# Fitting a helical minibinder to a PhnB-like protein

This site on a PhnB-like domain-containing protein from the Bacteroidota/Chlorobiota group posed a problem of mixed chemistry. Methionines and aromatic rings lay among charged and polar side chains, so a 72-residue minibinder had to cover greasy surface without leaving the polar groups short of partners. Nothing here was measured: the structures and outcomes alike are predictions.

Target sequence: MASFQHNQNKVTPCLWFNNNADEAANYYCSLFNNSKIISKSNVMVEFELEGLRILGLNGGPQFPHTEAFSLIVECTDQHELDQLWHSLIADGGSEGRCGWCKDKFGLSWQLIPSGFYRMMSEGTHIQKQKVMDALMPMNKIVLEDLEKAFKSD

Starting binder: SERERLERELRDHIEEGLNMMDDLSAELRRELAAAGSDAGKEEARAAASRRFHPLLFWLSRGYYEEKDAIDQ

A model of the two together, with the target as the first chain:
């Protein structure tokens, strides 16, 4: 029997999968350098993505994911964002708007460049307005275009 | 026209979101000014980042509603 490793955090997100939690966990761990499978069984898999412990439950087809829950990735640069974006939407995933996407398991993600947070937190109202005007028609976020809007007169 | 109404509603939604983000920006500026170290400033920026995530989703909601109505 696979054991559930002791998690010193009291709260662990549990994601429902259509009996493919092992496939999903291996897939997600392939996308992040600091990740690992902690344990697995026919019922569930425990894995870690960049320090976040997650329990994947093989619960069957009845509970699809919705946008009501999402994972946010702060991407260091455009290269990282592009790689994650294209990986997540491949093979049955889909693009969303304003940095949102959905993967082939139906899980929602937001891929946000670090530079966006700095612009929105430190910018004037007009600078933020220009950044948001540039962002709103995007699917995948293109940081250079946001930076151009931020700096525009 | 109905399209003009939807576009106005989207603009109002975006402006409301920007006003909320201005409040967060003012809070961050106060925290940065009060920080006694580079580590304190980095911590303040990280905390501010977490507050902006929900507002990005809220802000984009009106855009999706407008887009869906237009595509009808």
């Amino acid at each position: 029997m696979a054991s559930f490793q002791h998690n010193q955090n009291k709260v662990t997100p549990c994601l429902w999968f259509n009996n493919n939690a092992d496939e999903a966990a291996n897939y997600y761990c392939s996308l992040f350098n600091n990740s690992k499978i902690i344990s697995k069984s026919n019922v569930m898999v425990e894995f870690e993505l960049e320090g976040l412990r997650i329990l994947g439950l093989n619960g069957g087809p009845q509970f699809p994911h919705t946008e009501a829950f999402s994972l946010i990735v702060e991407c260091t640069d455009q290269h990282e964002l592009d790689q994650l974006w294209h990986s997540l939407i491949a093979d049955g995933g889909s693009e969303g708007r304003c940095g949102w996407c959905k993967d082939k398991f139906g899980l929602s993600w937001q891929l946000i460049p670090s530079g966006f947070y700095r612009m929105m937190s430190e910018g004037t109202h007009i600078q933020k307005q220009k950044v948001m005007d540039a962002l709103m028609p995007m699917n995948k976020i293109v940081l250079e275009d946001l930076e151009k809007a931020f700096k525009s007169d | 026209s109905e399209r003009e109404r939807l576009e106005r509603e989207l603009r109002d939604h975006i402006e409301e979101g920007l006003n909320m983000m201005d409040d967060l920006s003012a809070e961050l500026r106060r925290e940065l000014a009060a920080a006694g170290s580079d580590a304190g400033k980095e911590e303040a920026r990280a905390a501010a980042s977490r507050r902006f995530h929900p507002l990005l989703f809220w802000l984009s909601r009106g855009y999706y509603e407008e887009k869906d109505a237009i595509d009808q």

## Ile14 to Pro, Asp22 to Leu, Arg45 to Met

On the binder's first helix, Ile14 touched target Met136, while Asp22 hydrogen-bonded to target His125 and formed a salt bridge with Lys128. On the second helix, Arg45 paired with target Glu122. With all three swapped, predicted affinity fell sharply, and no reliable pose emerged. Proline probably disturbed the helix, and leucine could not replace aspartate's polar bonds, but the effects were inseparable.

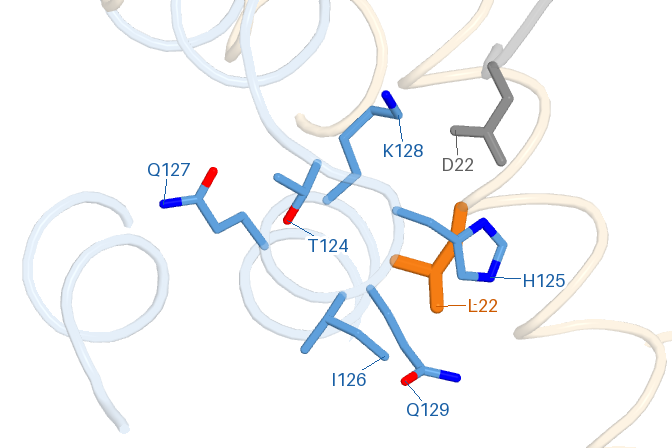
Asp22 to Leu, overlaid on the earlier pose near target His125 and Lys128, with the old side chain gray, the new orange and the target blue. Each close-up shows one of several predicted models, with close polar atoms joined by dashes; a bond that most other predictions lack is treated as absent in the text.

## Leu18 to Gln, His53 to Trp

Binder Leu18 rested against target His125, Lys128 and Gln129, and binder His53 hydrogen-bonded to target Tyr117. This mutant suffered a large fall in predicted affinity and could not be placed with confidence. Glutamine may have been too polar, or tryptophan too bulky.

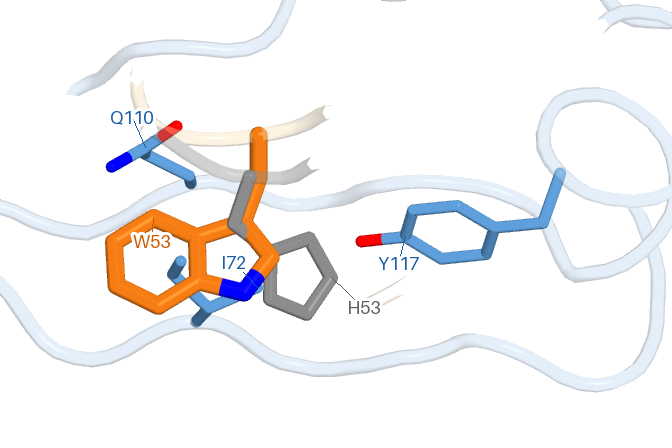
His53 to Trp beside target Ile72, Gln110 and Tyr117.

## Asp22 to Glu, Tyr64 to Glu

One swap lengthened the acid facing target His125 and Lys128. The other removed a tyrosine that lay against target Arg97 and bonded to its backbone. Predicted affinity fell steeply, leaving the pose uncertain. Either aspartate's exact reach or the ring's packing could have mattered.

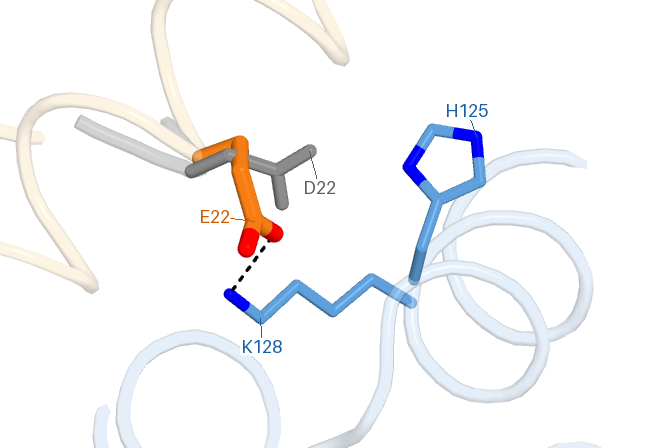
Asp22 to Glu with target His125 and Lys128.

## Arg45 to Glu, Phe52 to Tyr, Tyr63 to Glu

Along the second helix, Arg45 sat near target Arg118 and Glu122, Phe52 covered target Met120 and Ser121, and Tyr63 met target Met136. The result was a large drop in predicted affinity, without a dependable pose. Putting a hydroxyl and a carboxylate against methionines plausibly contributed.

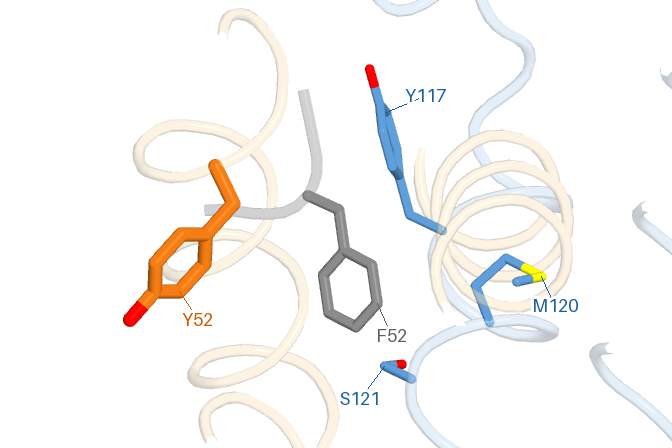
Phe52 to Tyr, overlaid on the earlier pose near target Tyr117, Met120 and Ser121.

## Ser25 to Ile, Arg29 to His

Binder Ser25 hydrogen-bonded to target Lys128 and the Ser121 backbone, while binder Arg29 reached the target backbone at Glu122 and Gly123. Predicted affinity fell heavily, and the placement became unreliable. Isoleucine lacks a hydroxyl and histidine lacks arginine's reach, so those bonds were probably lost.

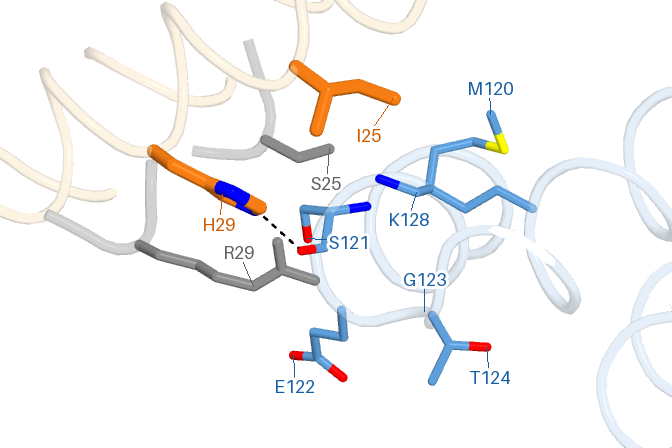
Ser25 to Ile and Arg29 to His near target Ser121, Glu122, Gly123 and Lys128.

## Leu18 to Tyr

Only the leucine against target His125, Lys128 and Gln129 changed. Predicted affinity fell a long way, with no trustworthy pose. Together with the glutamine mutant, this suggested a spot suited to a modestly sized nonpolar side chain.

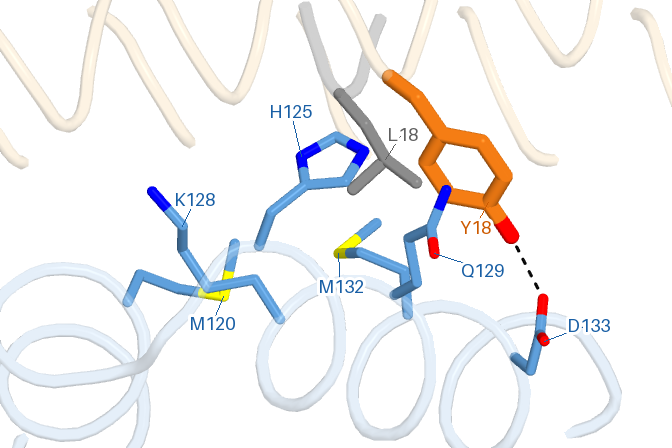
Leu18 to Tyr among target His125, Lys128, Gln129 and Met132.

## Phe57 to Ala

This swap removed a second-helix ring that lay on target Trp100. Predicted affinity was essentially unchanged, and the swap was not kept. Alanine only grazed target Trp100 and Gln110, so the ring had apparently brought little net benefit.

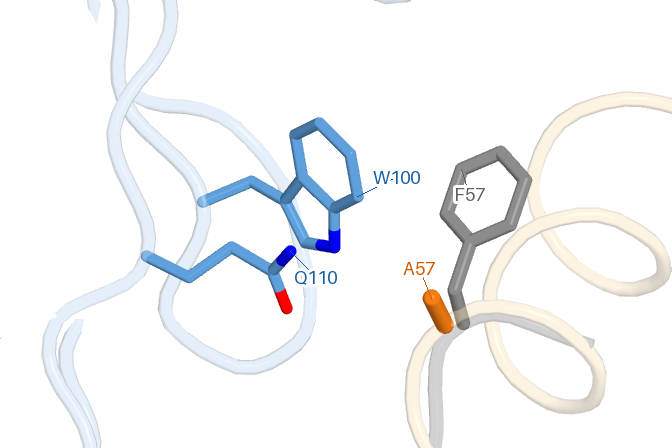
Phe57 to Ala beside target Trp100 and Gln110.

## Asp22 to Leu, Phe57 to Glu

Leucine replaced the partner of target His125 and Lys128, and glutamate replaced the ring on target Trp100. A steep fall in predicted affinity followed, with the pose unresolved. Since the ring had seemed dispensable, the likelier costs were the missing aspartate or the new charge.

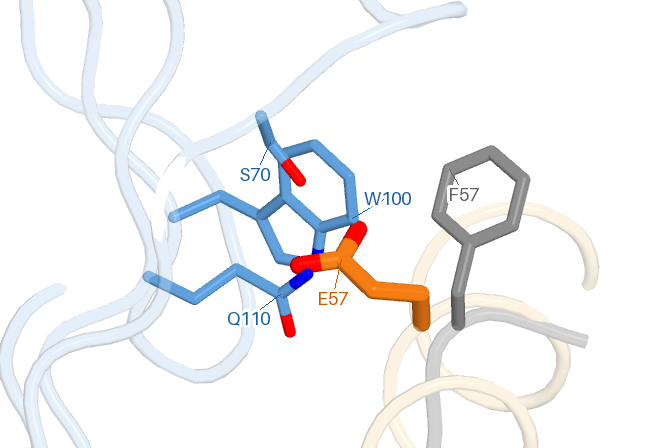
Phe57 to Glu, overlaid on the earlier pose near target Ser70, Trp100 and Gln110.

## Tyr63 to Thr, Tyr64 to Met

These neighboring tyrosines touched target Met136 and Arg97, respectively. Predicted affinity held about level, and the starting design stayed in place. Thr63 still met target Met136, while Met64 lay against target Arg97 and Trp100, perhaps offsetting the lost backbone hydrogen bond.

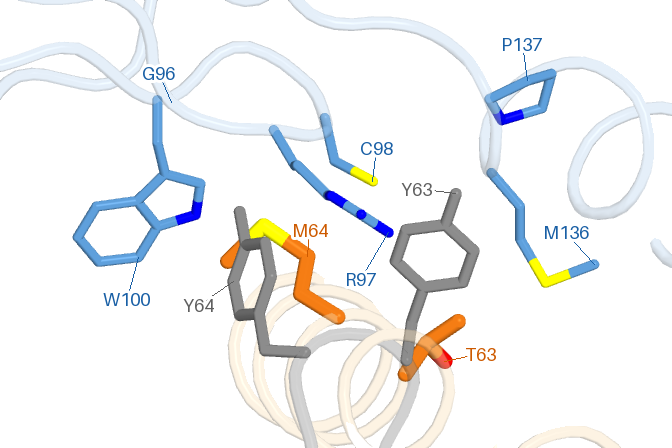
Tyr63 to Thr and Tyr64 to Met near target Arg97, Trp100 and Met136.

## Tyr63 to Asp

Here the tyrosine on target Met136 became a short acid. Predicted affinity fell, and the pose was doubtful. Threonine had been tolerated in the previous pair, so charge beside the methionine seemed a likelier cause than loss of the ring.

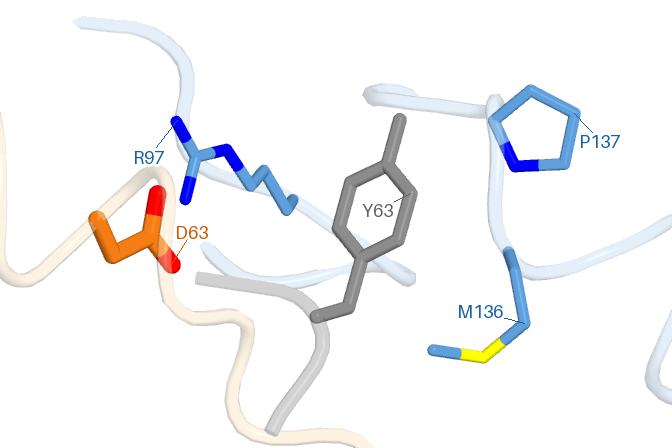
Tyr63 to Asp, overlaid on the earlier pose near target Arg97, Met136 and Pro137.

## Phe57 to Ile, Tyr64 to His

The rings on target Trp100 and Arg97 were swapped together. Predicted affinity rose sharply, making this the best design so far, and both swaps were carried forward.

Ile57 lay against target Gln110. His64 rested on target Arg97 and hydrogen-bonded both to it and to the Met136 backbone. Elsewhere, binder His53 gained a bond to target Gln110, while binder Arg45 lost its salt bridge. Histidine's ring can donate and accept hydrogen bonds at once, which may have helped it link two parts of the target, though neither swap was tested alone.

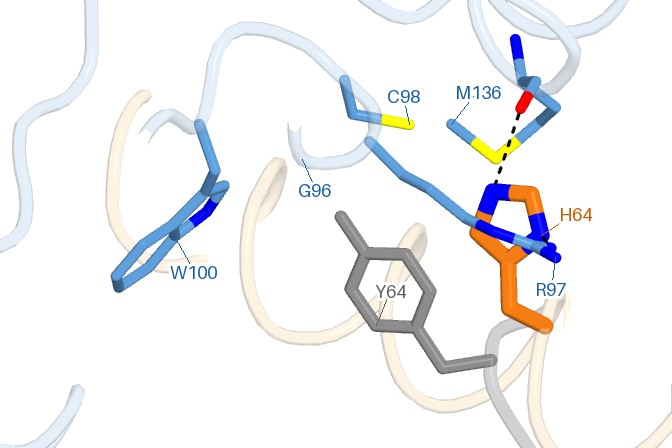
Tyr64 to His with target Arg97, Trp100 and Met136.

## Ala48 to Tyr

Ala48, on the binder's second helix, had no steady contact with the target. The swap brought a large rise in predicted affinity and was kept. Tyrosine reached target Ser121 and hydrogen-bonded to the backbone there and at Met120. It probably bridged a gap that alanine could not, outweighing some packing lost elsewhere along the helix.

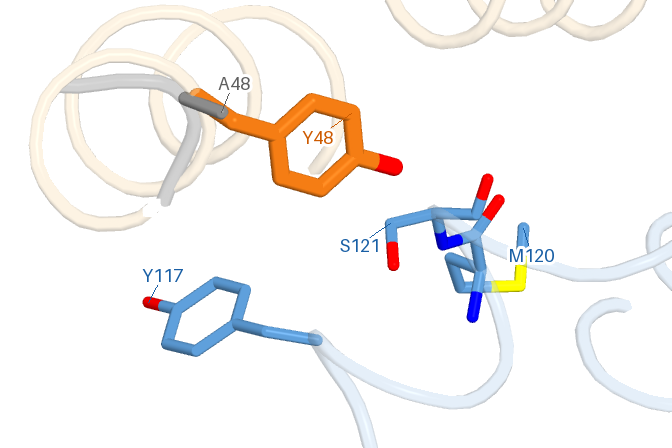
Ala48 to Tyr near target Tyr117, Met120 and Ser121.

## Met21 to Phe, Leu56 to Phe, Ser60 to Gln

In the best design so far, Met21 touched target Met132, Leu56 touched target Phe116 and Met132, and Ser60 touched target Cys98 and Met136. Enlarging all three left predicted affinity about the same, and the mutant was set aside.

Phe21 added target Met120 and Lys128 to its contacts, Phe56 added target Ile112 and Leu135, and Gln60 bonded to target Trp100. However, binder Tyr48 and His53 lost their bonds to target Met120 and Gln110, respectively, possibly canceling the gains.

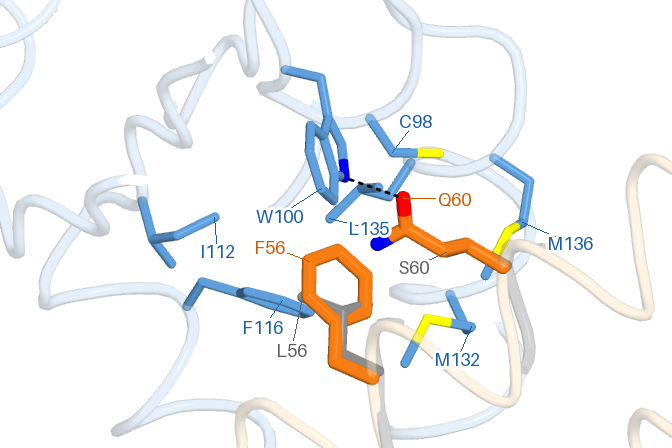
Leu56 to Phe and Ser60 to Gln among target Trp100, Ile112, Phe116 and Met136.

## Phe52 to Leu, Asp68 to Trp

Binder Phe52 now lay against target Phe116, Tyr117 and Met120, and binder Asp68 formed a salt bridge with target Arg97. Predicted affinity fell. Leucine kept the same partners while tryptophan found no steady one, pointing tentatively to the lost salt bridge.

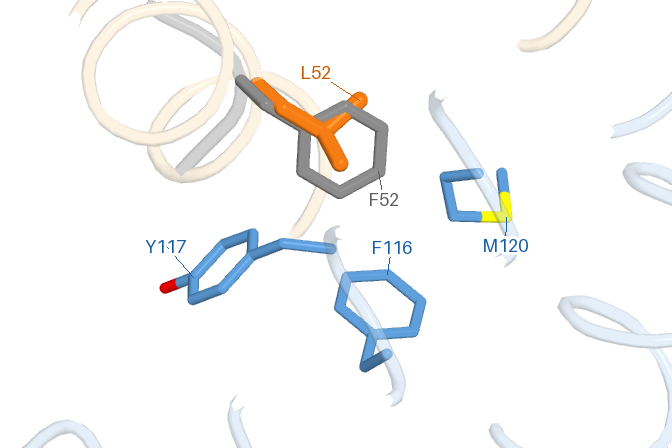
Phe52 to Leu against target Phe116, Tyr117 and Met120.

## Asp68 to Val

This mutant changed only the acid paired with target Arg97. Predicted affinity fell here too. Valine made no lasting contact, strengthening the inference that the charge pair near the binder's end was useful.

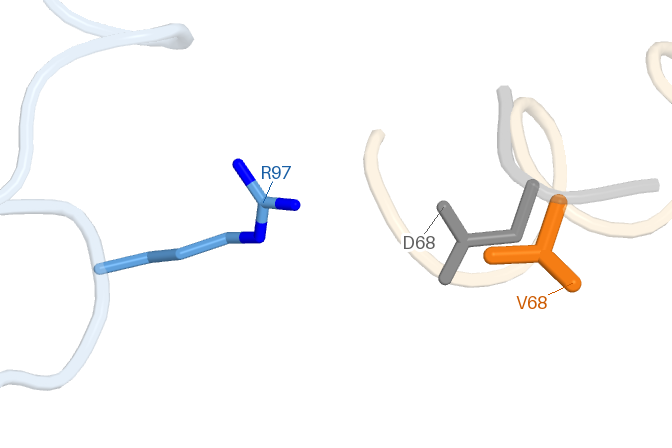
Asp68 to Val beside target Arg97.

## Leu18 to Asn, Ile57 to Thr, His64 to Glu

Leu18 still touched target His125, Lys128 and Gln129, Ile57 met target Trp100 and Gln110, and His64 linked target Arg97 to Met136. The fall in predicted affinity was large.

Asn18 only brushed target Gln129, and Glu64 stayed against target Arg97 without histidine's hydrogen bonds. Thr57 kept both neighbors and bonded to target Gln110, so the other two swaps looked the more costly.

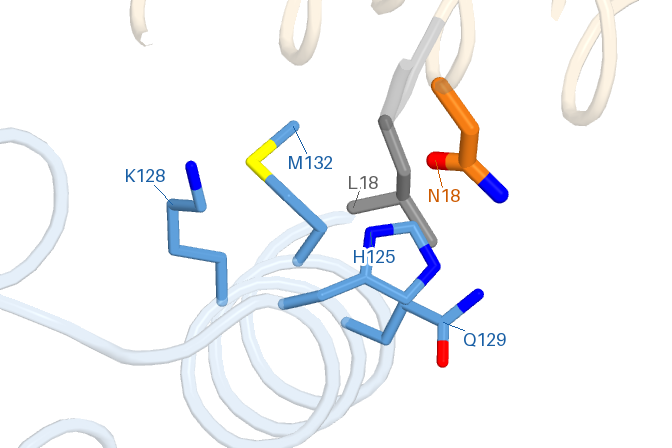
Leu18 to Asn near target His125, Lys128, Gln129 and Met132.

## Met21 to Phe, Ser49 to Arg, Leu59 to Tyr

Binder Met21 and Leu59 both touched target Met132, and binder Ser49 touched target Tyr117. Predicted affinity rose, and all three swaps were kept.

Phe21 spread over target Met120, Lys128 and Met132, and Tyr59 covered target Met132 and Met136. Arg49 stayed against target Tyr117 and formed a salt bridge with Glu74. Wider methionine coverage and the new charge pair probably outweighed hydrogen bonds lost by binder Ser25 and His53. Phe21 had also appeared in a mutant that made no difference, and no single swap could be credited.

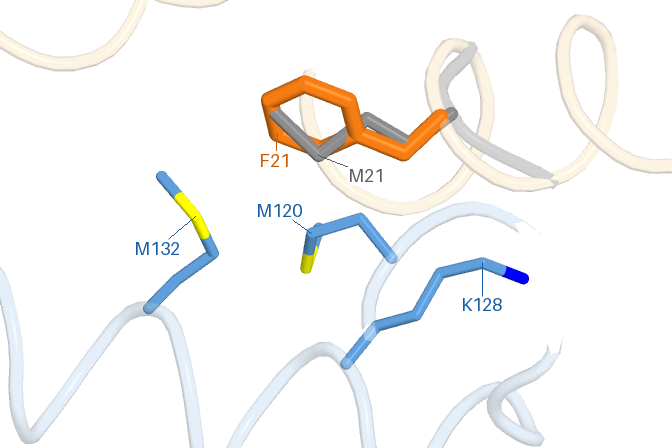
Met21 to Phe against target Met120, Lys128 and Met132.

## What this target wants from a binder

That last mutant was the best overall, with predicted affinity far above the start and a confidently modeled interface. It carried Phe21, Tyr48, Arg49, Ile57, Tyr59 and His64.

Final binder: SERERLERELRDHIEEGLNMFDDLSAELRRELAAAGSDAGKEEARAAYRRRFHPLLIWYSRGYHEEKDAIDQ

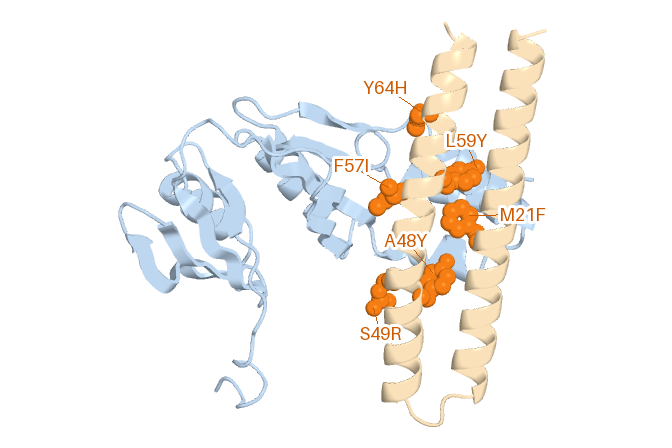
The final complex, with the target pale blue, the binder pale orange and side chains that differ from the start as orange spheres.

The predictions favor a largely nonpolar center: leucine at binder position 18, and hydrophobic or aromatic side chains at 21, 52, 56 and 59 over target Phe116, Met120, Met132 and Met136. Around it, they favor polar groups that reach specific partners. These are Asp22 for target His125 and Lys128, Ser25 for target Lys128, Tyr48 for the target backbone at Ser121, Arg49 for target Glu74, His53 for target Tyr117, and His64 and Asp68 for target Arg97. Binder position 57 needs no ring.

Single swaps argue against tyrosine at binder position 18, aspartate at 63 and losing the acid at 68. Combined swaps warn, less directly, against proline in the first helix, polar residues at 18, replacing Asp22, and glutamate at 57, 63 or 64. Extra bulk need not raise predicted affinity, even when it touches more of the target.